The starting design is a 77-residue helical minibinder, and its target is a cysteine hydrolase from an Anaerolineales bacterium.

Target sequence: MGQNKALLVLDTQVNMFDDEFHVYDGDRVLEVIGSLAKKARSSGSEVIYVRNNGGSGEPDEPGTPGWEIHSRIRPQEEDVIFDKSSPDAFEGTELQSYLDTQGVQQLIVVGMQTEMCVAKTCKKAVALGHKVTLVADGHTTFDWEEMTAVDAITQHNAELSKLADIKPATEVEF

Starting binder sequence: MSDEFKEKLVPAIKRQEPGKTEEEVREKVFSLESIDEMAEYLKEVEKRSPDPDDFENFLFQYRSEPEARKLWYKLQQ

Predicted starting complex, target first:
Amino acid sequence: MGQNKALLVLDTQVNMFDDEFHVYDGDRVLEVIGSLAKKARSSGSEVIYVRNNGGSGEPDEPGTPGWEIHSRIRPQEEDVIFDKSSPDAFEGTELQSYLDTQGVQQLIVVGMQTEMCVAKTCKKAVALGHKVTLVADGHTTFDWEEMTAVDAITQHNAELSKLADIKPATEVEF
Amino acid sequence: MSDEFKEKLVPAIKRQEPGKTEEEVREKVFSLESIDEMAEYLKEVEKRSPDPDDFENFLFQYRSEPEARKLWYKLQQ
Repeated sequence: MGQNKALLVLDTQVNMFDDEFHVYDGDRVLEVIGSLAKKARSSGSEVIYVRNNGGSGEPDEPGTPGWEIHSRIRPQEEDVIFDKSSPDAFEGTELQSYLDTQGVQQLIVVGMQTEMCVAKTCKKAVALGHKVTLVADGHTTFDWEEMTAVDAITQHNAELSKLADIKPATEVEF
Repeated sequence: MSDEFKEKLVPAIKRQEPGKTEEEVREKVFSLESIDEMAEYLKEVEKRSPDPDDFENFLFQYRSEPEARKLWYKLQQ
């Protein structure tokens, strides 16, 4: 068996796909994530979901429809889910201990938001000693007046290439 | 920067400045007018902070607010 790899799916929850205010290119990103999850499972690699718990009244409040992982990438029975409240998926979760127990050394990262949970989790994973591949076309964020989604994706793919491998989904292997 | 958002910042900063009273923190926070001024102040507080990730967690909690996003981007520079 080669390197132990896992697909890490960040915060891809229903609230991010609201009809009025949704992430940039969300349907394409869901397709990429779904395809990679299928590839990971077929190779015997872990598929790990991280779900953000928002506060009371927030779109991602636990127990609300918006909090659920999007149905197009619904976790399978053997997949694992960690709930977090920080942009760093390792903070306050058992993610690190799970990766250690499973012998996972490399993370293939997808999800959202590019400039927040994706960036912070990638940086933390590298600092903890994991090899990280960020899927260049597998993460997204919202368009904001402060920064468009396209700019955020482009900037973070460039910036994170200093510490992680940046690969299009088509080049990702498990 | 709105007074409403400044009110949210005061307790977040107070947690990182145990040697100051809440009123001292409030006075400082309300004396700052621009995102740039606030970002510089928060960077200085982070250098002394017992939990430097706490400000990021606070800004993340309020990420739907334009001011929180602007501070987020400034603190990453």

All structures and outcomes here are computed, not measured.

The binder meets a loop-rich surface with its fourth and fifth helices and the loop between them. Its Phe60 and Trp72 lie against the target's Pro87 and Met116. Around them, its Glu56 pairs with target Lys120, its Arg63 with target Asp60, and its Arg69 with target Glu146.

The first design is Y73R/Q76Y, on the fifth helix. Tyr73 rests against the target's Glu146 and Met147, and Gln76 hydrogen-bonds to its Lys120. The variant is predicted to lose affinity. Arg73 gains a salt bridge to target Glu115 and hydrogen bonds nearby, but Tyr76 finds no lasting partner, and binder Trp72 slips off Lys120. The losses around that lysine may outweigh the gains. The starting design stays.

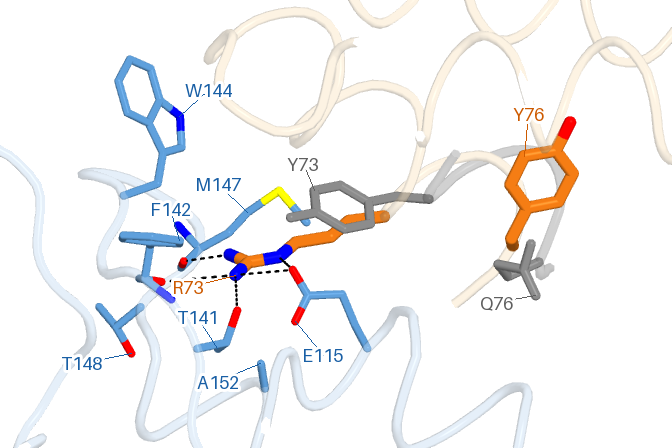
Y73R/Q76Y near target Glu115, Phe142 and Met147, with old side chains gray, new ones orange and target residues blue. In every panel, a dashed line is a polar contact in that particular model; the description keeps to bonds found in a majority of the models.

S64R changes a serine in the connecting loop that has no regular contact with the target. Once it is made, the binder is expected to grip more tightly. Arg64 forms salt bridges with target Glu58 and Asp60 and lies along Pro59. A long, positive side chain probably reaches an acidic patch that serine leaves unused. This becomes the best design so far.

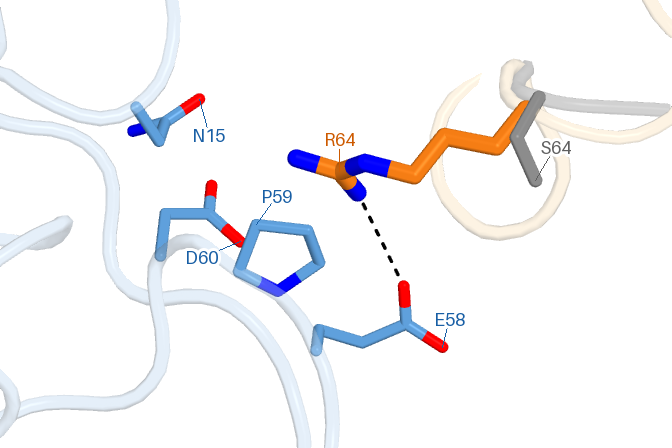
S64R beside target Glu58, Pro59 and Asp60.

R64G/W72Y replaces that arginine along with Trp72, which touches target Pro87, Met116 and Lys120 and hydrogen-bonds to the backbone of Glu115. Modelled in the complex, this variant is seemingly a much weaker binder. Gly64 contacts nothing, while Tyr72 keeps only Pro87 and Met116. Both sites give up polar contacts, so either could contribute, and neither replacement is kept.

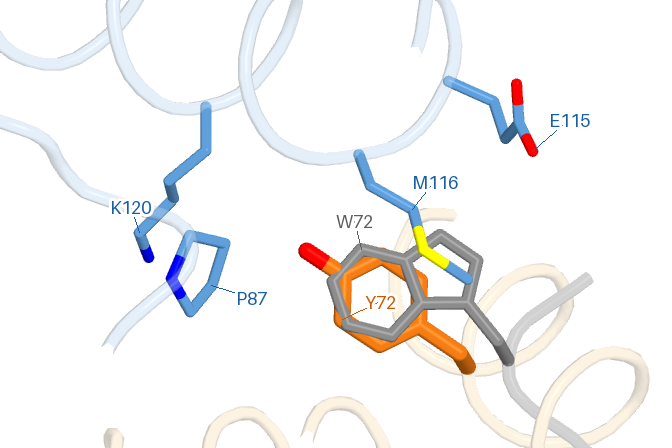
W72Y among target Pro87, Glu115, Met116 and Lys120.

F60Y/R64S restores the loop serine and adds a hydroxyl to Phe60, whose ring sits among target Asn52, Ser86, Pro87, Met116 and Cys117. Relative to the best design so far, the pair is predicted to disfavor complex formation. Tyr60 hydrogen-bonds to target Asp11, Asn52 and Lys84, but Ser64 offers only a hydrogen bond to Glu58. Losing the arginine's salt bridges could explain the result without any fault in the tyrosine.

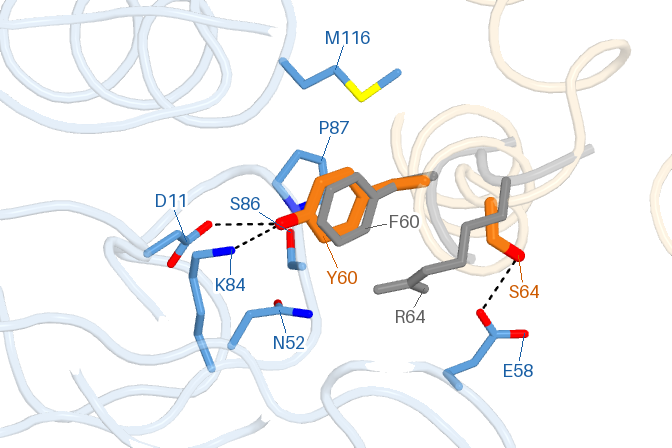
F60Y/R64S with target Asp11, Asn52, Glu58 and Lys84.

R69H/Q76N returns to the fifth helix. In the current model, Arg69 only leans on target Trp144, and Gln76 has no stable contact. The variant is predicted to gain affinity. His69 hydrogen-bonds to target Glu115, Trp144 and Glu146 and touches Met116, while Asn76 bonds to Lys120. Histidine's compact, polar ring plausibly suits this mix of acidic and hydrophobic neighbors, although the two replacements are not tested separately here. Both join S64R in the best design so far.

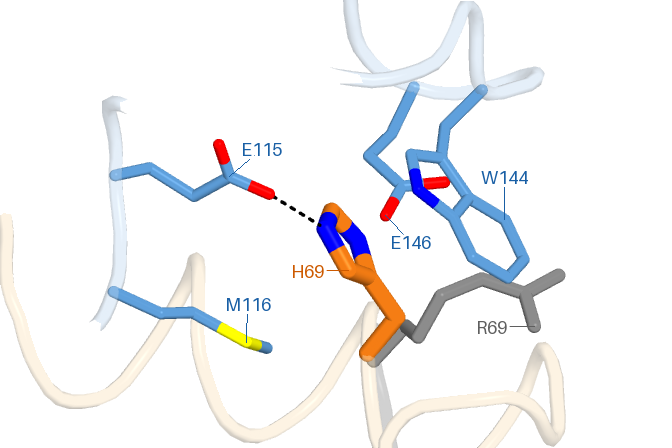
R69H among target Glu115, Met116, Trp144 and Glu146.

Q61N/W72Y shortens Gln61, which has no consistent partner, and again replaces the tryptophan that spans target Pro87 to Lys120. The binder is now expected to hold on more loosely. Asn61 merely grazes target Glu58 and Ser85. Tyr72 again misses Lys120 and the Glu115 backbone, and binder Asn76 loses its bond to Lys120. The smaller ring is the likelier cause.

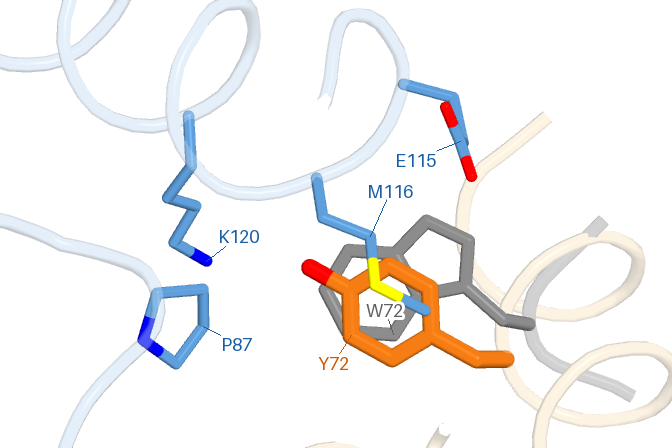
W72Y next to target Pro87, Glu115, Met116 and Lys120.

E56K reverses a charge on the fourth helix, where Glu56 touches target Pro87 and forms a salt bridge with Lys120. The modelled variant appears to be a weaker binder. Lys56 puts a positive charge near the target's lysine, presumably turning attraction into repulsion. Glu56 stays.

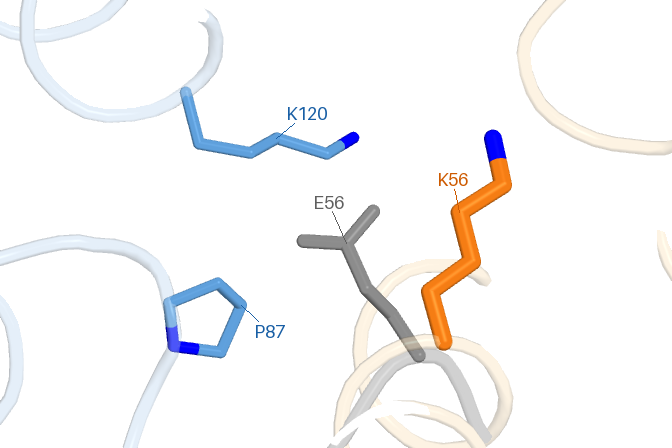
E56K beside target Pro87 and Lys120.

H69F/Y73H replaces the histidine bonded to target Glu115, Trp144 and Glu146, and the tyrosine lying on Glu146 and Met147. In the prediction, this strongly disfavors the complex. Phe69 still touches Met116 and Trp144, but its side chain cannot hydrogen-bond, and His73 shifts to Glu115. A ring alone may not be enough at position 69, though the loss at 73 could also matter.

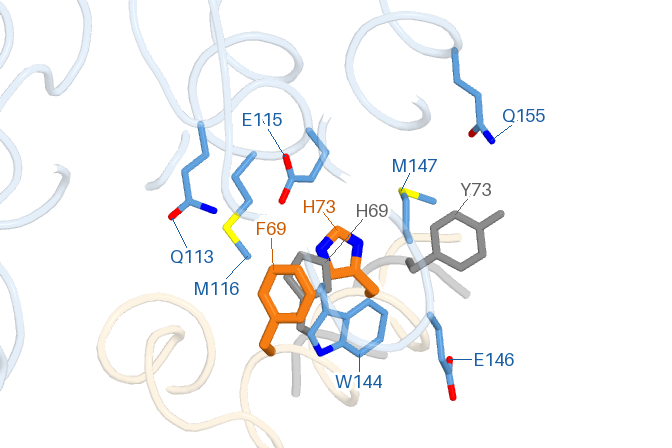
H69F/Y73H near target Glu115, Trp144, Glu146 and Met147.

N57Q lengthens a fourth-helix asparagine that hydrogen-bonds to target Ser86 and Glu91. The variant is predicted to keep about the same affinity. Gln57 bonds to the backbone of target Ser85 instead, apparently an even trade. Asn57 is retained.

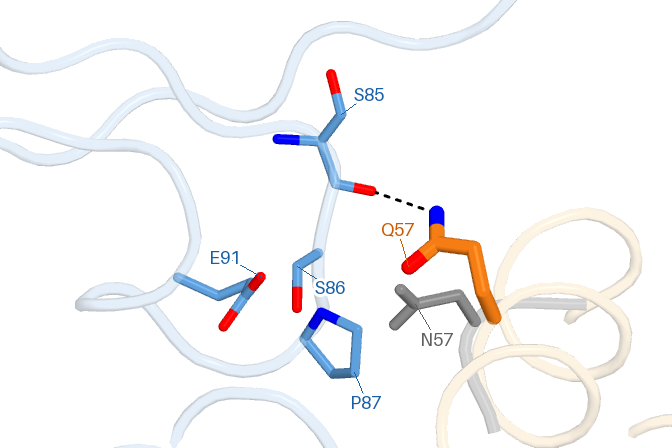
N57Q with target Ser85, Ser86 and Glu91.

H69R/W72Y alters both the histidine beside target Trp144 and the tryptophan over Pro87 and Met116. With these replacements, the computed grip is looser than that of the best design so far. Arg69 only brushes Trp144, and Tyr72 keeps just Met116. Both lose their hydrogen bonds to the target, which probably loosens the fifth helix's hold.

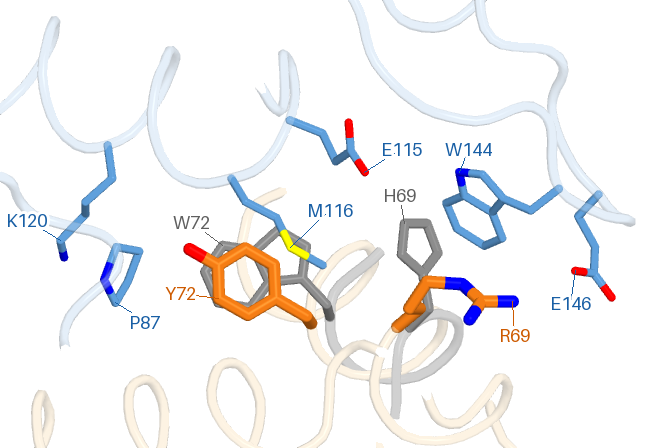
H69R/W72Y near target Glu115, Met116, Trp144 and Glu146.

F60Q/W72K puts flexible, polar side chains in place of the two aromatics that share target Pro87 and Met116. The resulting model suggests a far weaker binder. Gln60 hydrogen-bonds to target Asn52 but leaves Met116 and Cys117, and Lys72 touches only Met116. Removing both rings may uncover too much of the hydrophobic patch, but the effect cannot be assigned to one position.

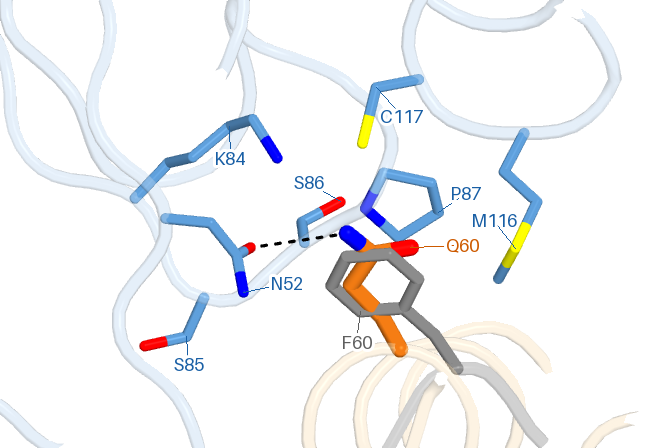
F60Q among target Asn52, Ser86, Pro87, Met116 and Cys117.

R63T/K70R changes loop residue Arg63, which pairs with target Asp60 and touches Met116, and fifth-helix Lys70, which pairs with target Glu145. Complex formation is predicted to suffer greatly. Arg70 preserves its salt bridge, whereas Thr63 keeps only Met116, and binder Arg64 also loses Asp60. Leaving that aspartate without a partner is the likely cost.

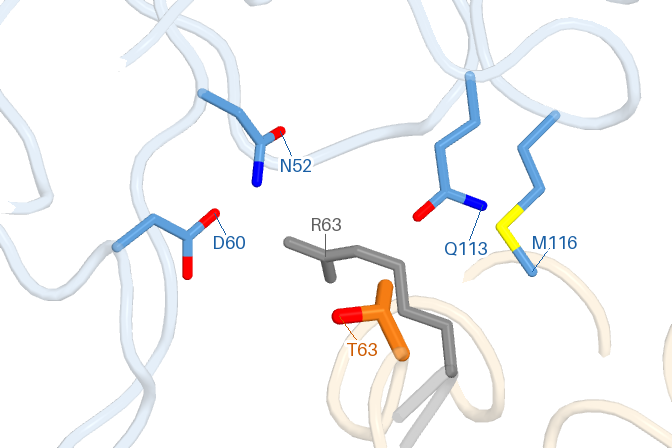
R63T near target Asp60, Gln113 and Met116.

R63M/R64K replaces both arginines that pair with target Asp60; Arg64 also reaches Asn15, Glu58 and Pro59. The variant is predicted to lose a great deal of affinity. Met63 keeps Met116, and Lys64 keeps Asn15 while turning toward target Phe21 and Phe142. The loop's salt bridges are gone, and hydrophobic contact apparently cannot make up for them. The best design so far still carries S64R/R69H/Q76N.

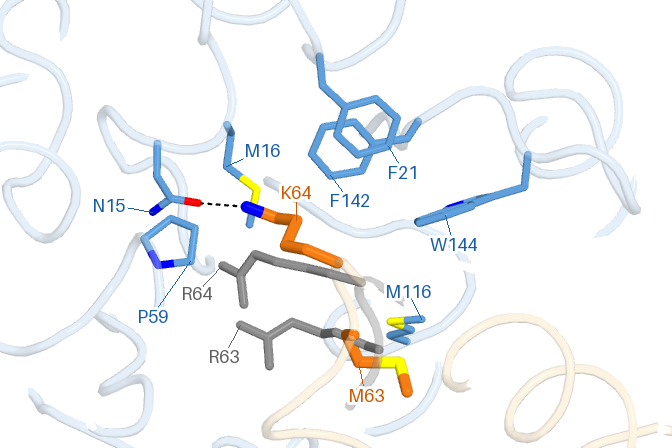
R63M/R64K with target Asn15, Phe21, Met116 and Phe142.

F60N/E65R replaces the phenylalanine lying between target Asn52 and Cys117, and a loop glutamate that only skims target Trp144. The binder is then expected to grip more tightly. Asn60 gives up Met116 and Cys117 but hydrogen-bonds to Asn52 and the Ser85 backbone. Arg65 forms a salt bridge with target Glu58, and binder Gln61 and Tyr62 settle against Gly55 and Glu58, respectively. Arg64 loses Asp60, but Arg63 holds it and also pairs with target Asp11. A small polar residue may let the helix sit closer, and the charge reversal should suit this acidic surface, but neither is tested alone. Both are carried forward.

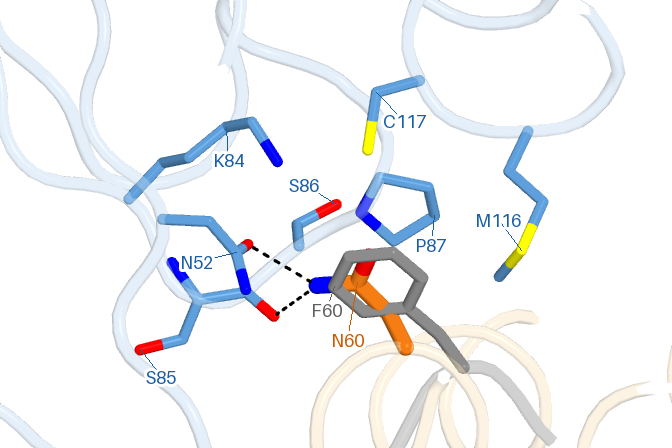
F60N among target Asn52, Ser85, Ser86 and Pro87.

R63H replaces the arginine that now bridges target Asp11 and Asp60, touches Asn52 and Met116, and sits near the like-charged Lys84. In the model, the variant seems no different as a binder. His63 hydrogen-bonds to target Asp60 and Gln113 and touches Met16 and Met116. Unlike threonine or methionine, it still engages Asp60, which may be why it is tolerated. Arg63 stays.

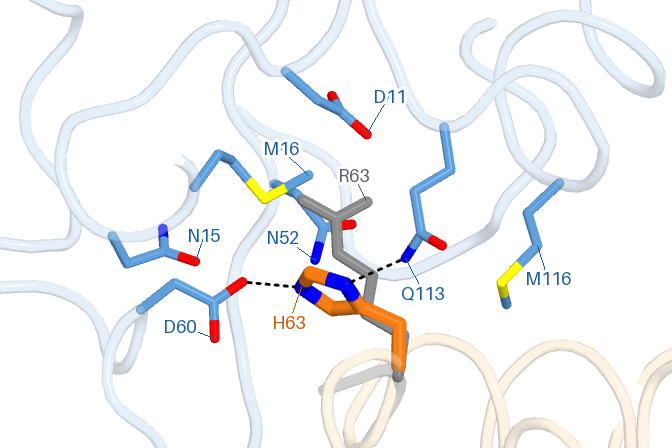
R63H with target Met16, Asp60, Gln113 and Met116.

N76Q restores the original glutamine where Asn76 hydrogen-bonds to target Lys120. Predicted complex formation is essentially unaffected. Gln76 makes the same bond, so either amide seems to serve, hinting that His69 supplied most of the earlier gain from R69H/Q76N. Asn76 is retained.

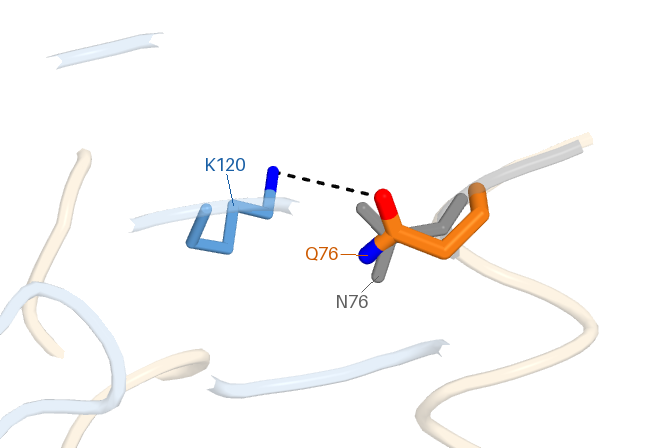
N76Q beside target Lys120.

Q61F/Y73V changes Gln61, whose backbone bonds to that of target Gly55, and Tyr73, which covers target Glu146 and Met147. The variant is expected to match the affinity of the best design so far. Phe61 keeps the backbone bond and spreads over target Asn53, Gly54, Gly55 and Ser85, while Val73 retains only Met147. A gain may cancel a loss, or both positions may be tolerant. Neither replacement is adopted.

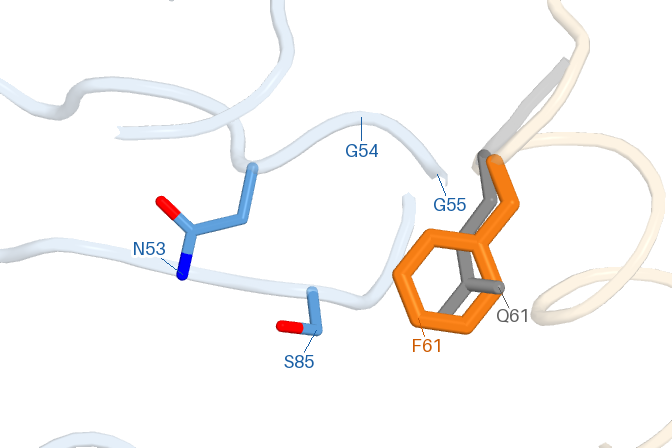
Q61F against target Asn53, Gly54, Gly55 and Ser85.

The best design overall carries F60N/S64R/E65R/R69H/Q76N. Its interface is modelled with confidence, and it is predicted to bind far better than the starting design.

Final binder sequence: MSDEFKEKLVPAIKRQEPGKTEEEVREKVFSLESIDEMAEYLKEVEKRSPDPDDFENFLNQYRRRPEAHKLWYKLNQ

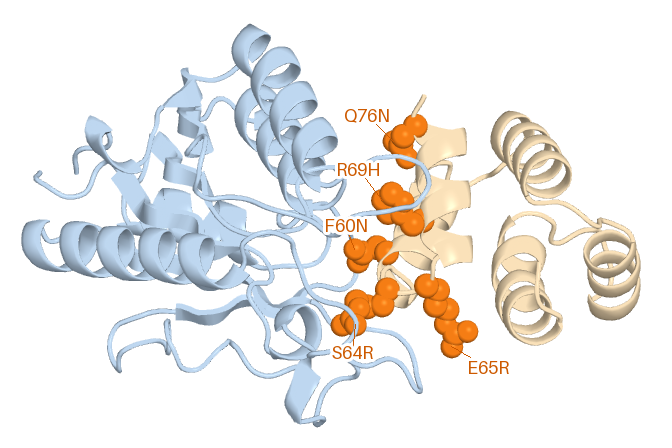
The final complex, with the target pale blue, the binder pale orange and the side chains that differ from the start as orange spheres.

Against this target, the predictions favor a positive connecting loop facing the acidic patch of Asp11, Glu58 and Asp60. Binder position 64 does best with arginine, and position 63 with arginine or histidine able to engage Asp60. Arginine at 65 and asparagine at 60 are favored as a pair. On the fifth helix, the models prefer histidine at 69, bonding to target Glu115, Trp144 and Glu146, and tryptophan at 72, covering Pro87 and Met116 while bonding to the Glu115 backbone. Target Lys120 is best met by glutamate at 56 and an amide at 76. Positions 57, 61 and 73 allow some variation.

The predictions argue against putting a positive charge at 56, leaving target Asp60 unpaired, or giving up the hydrogen bonds at 69. Every design that replaces Trp72 also fares worse in the models, though always alongside another replacement.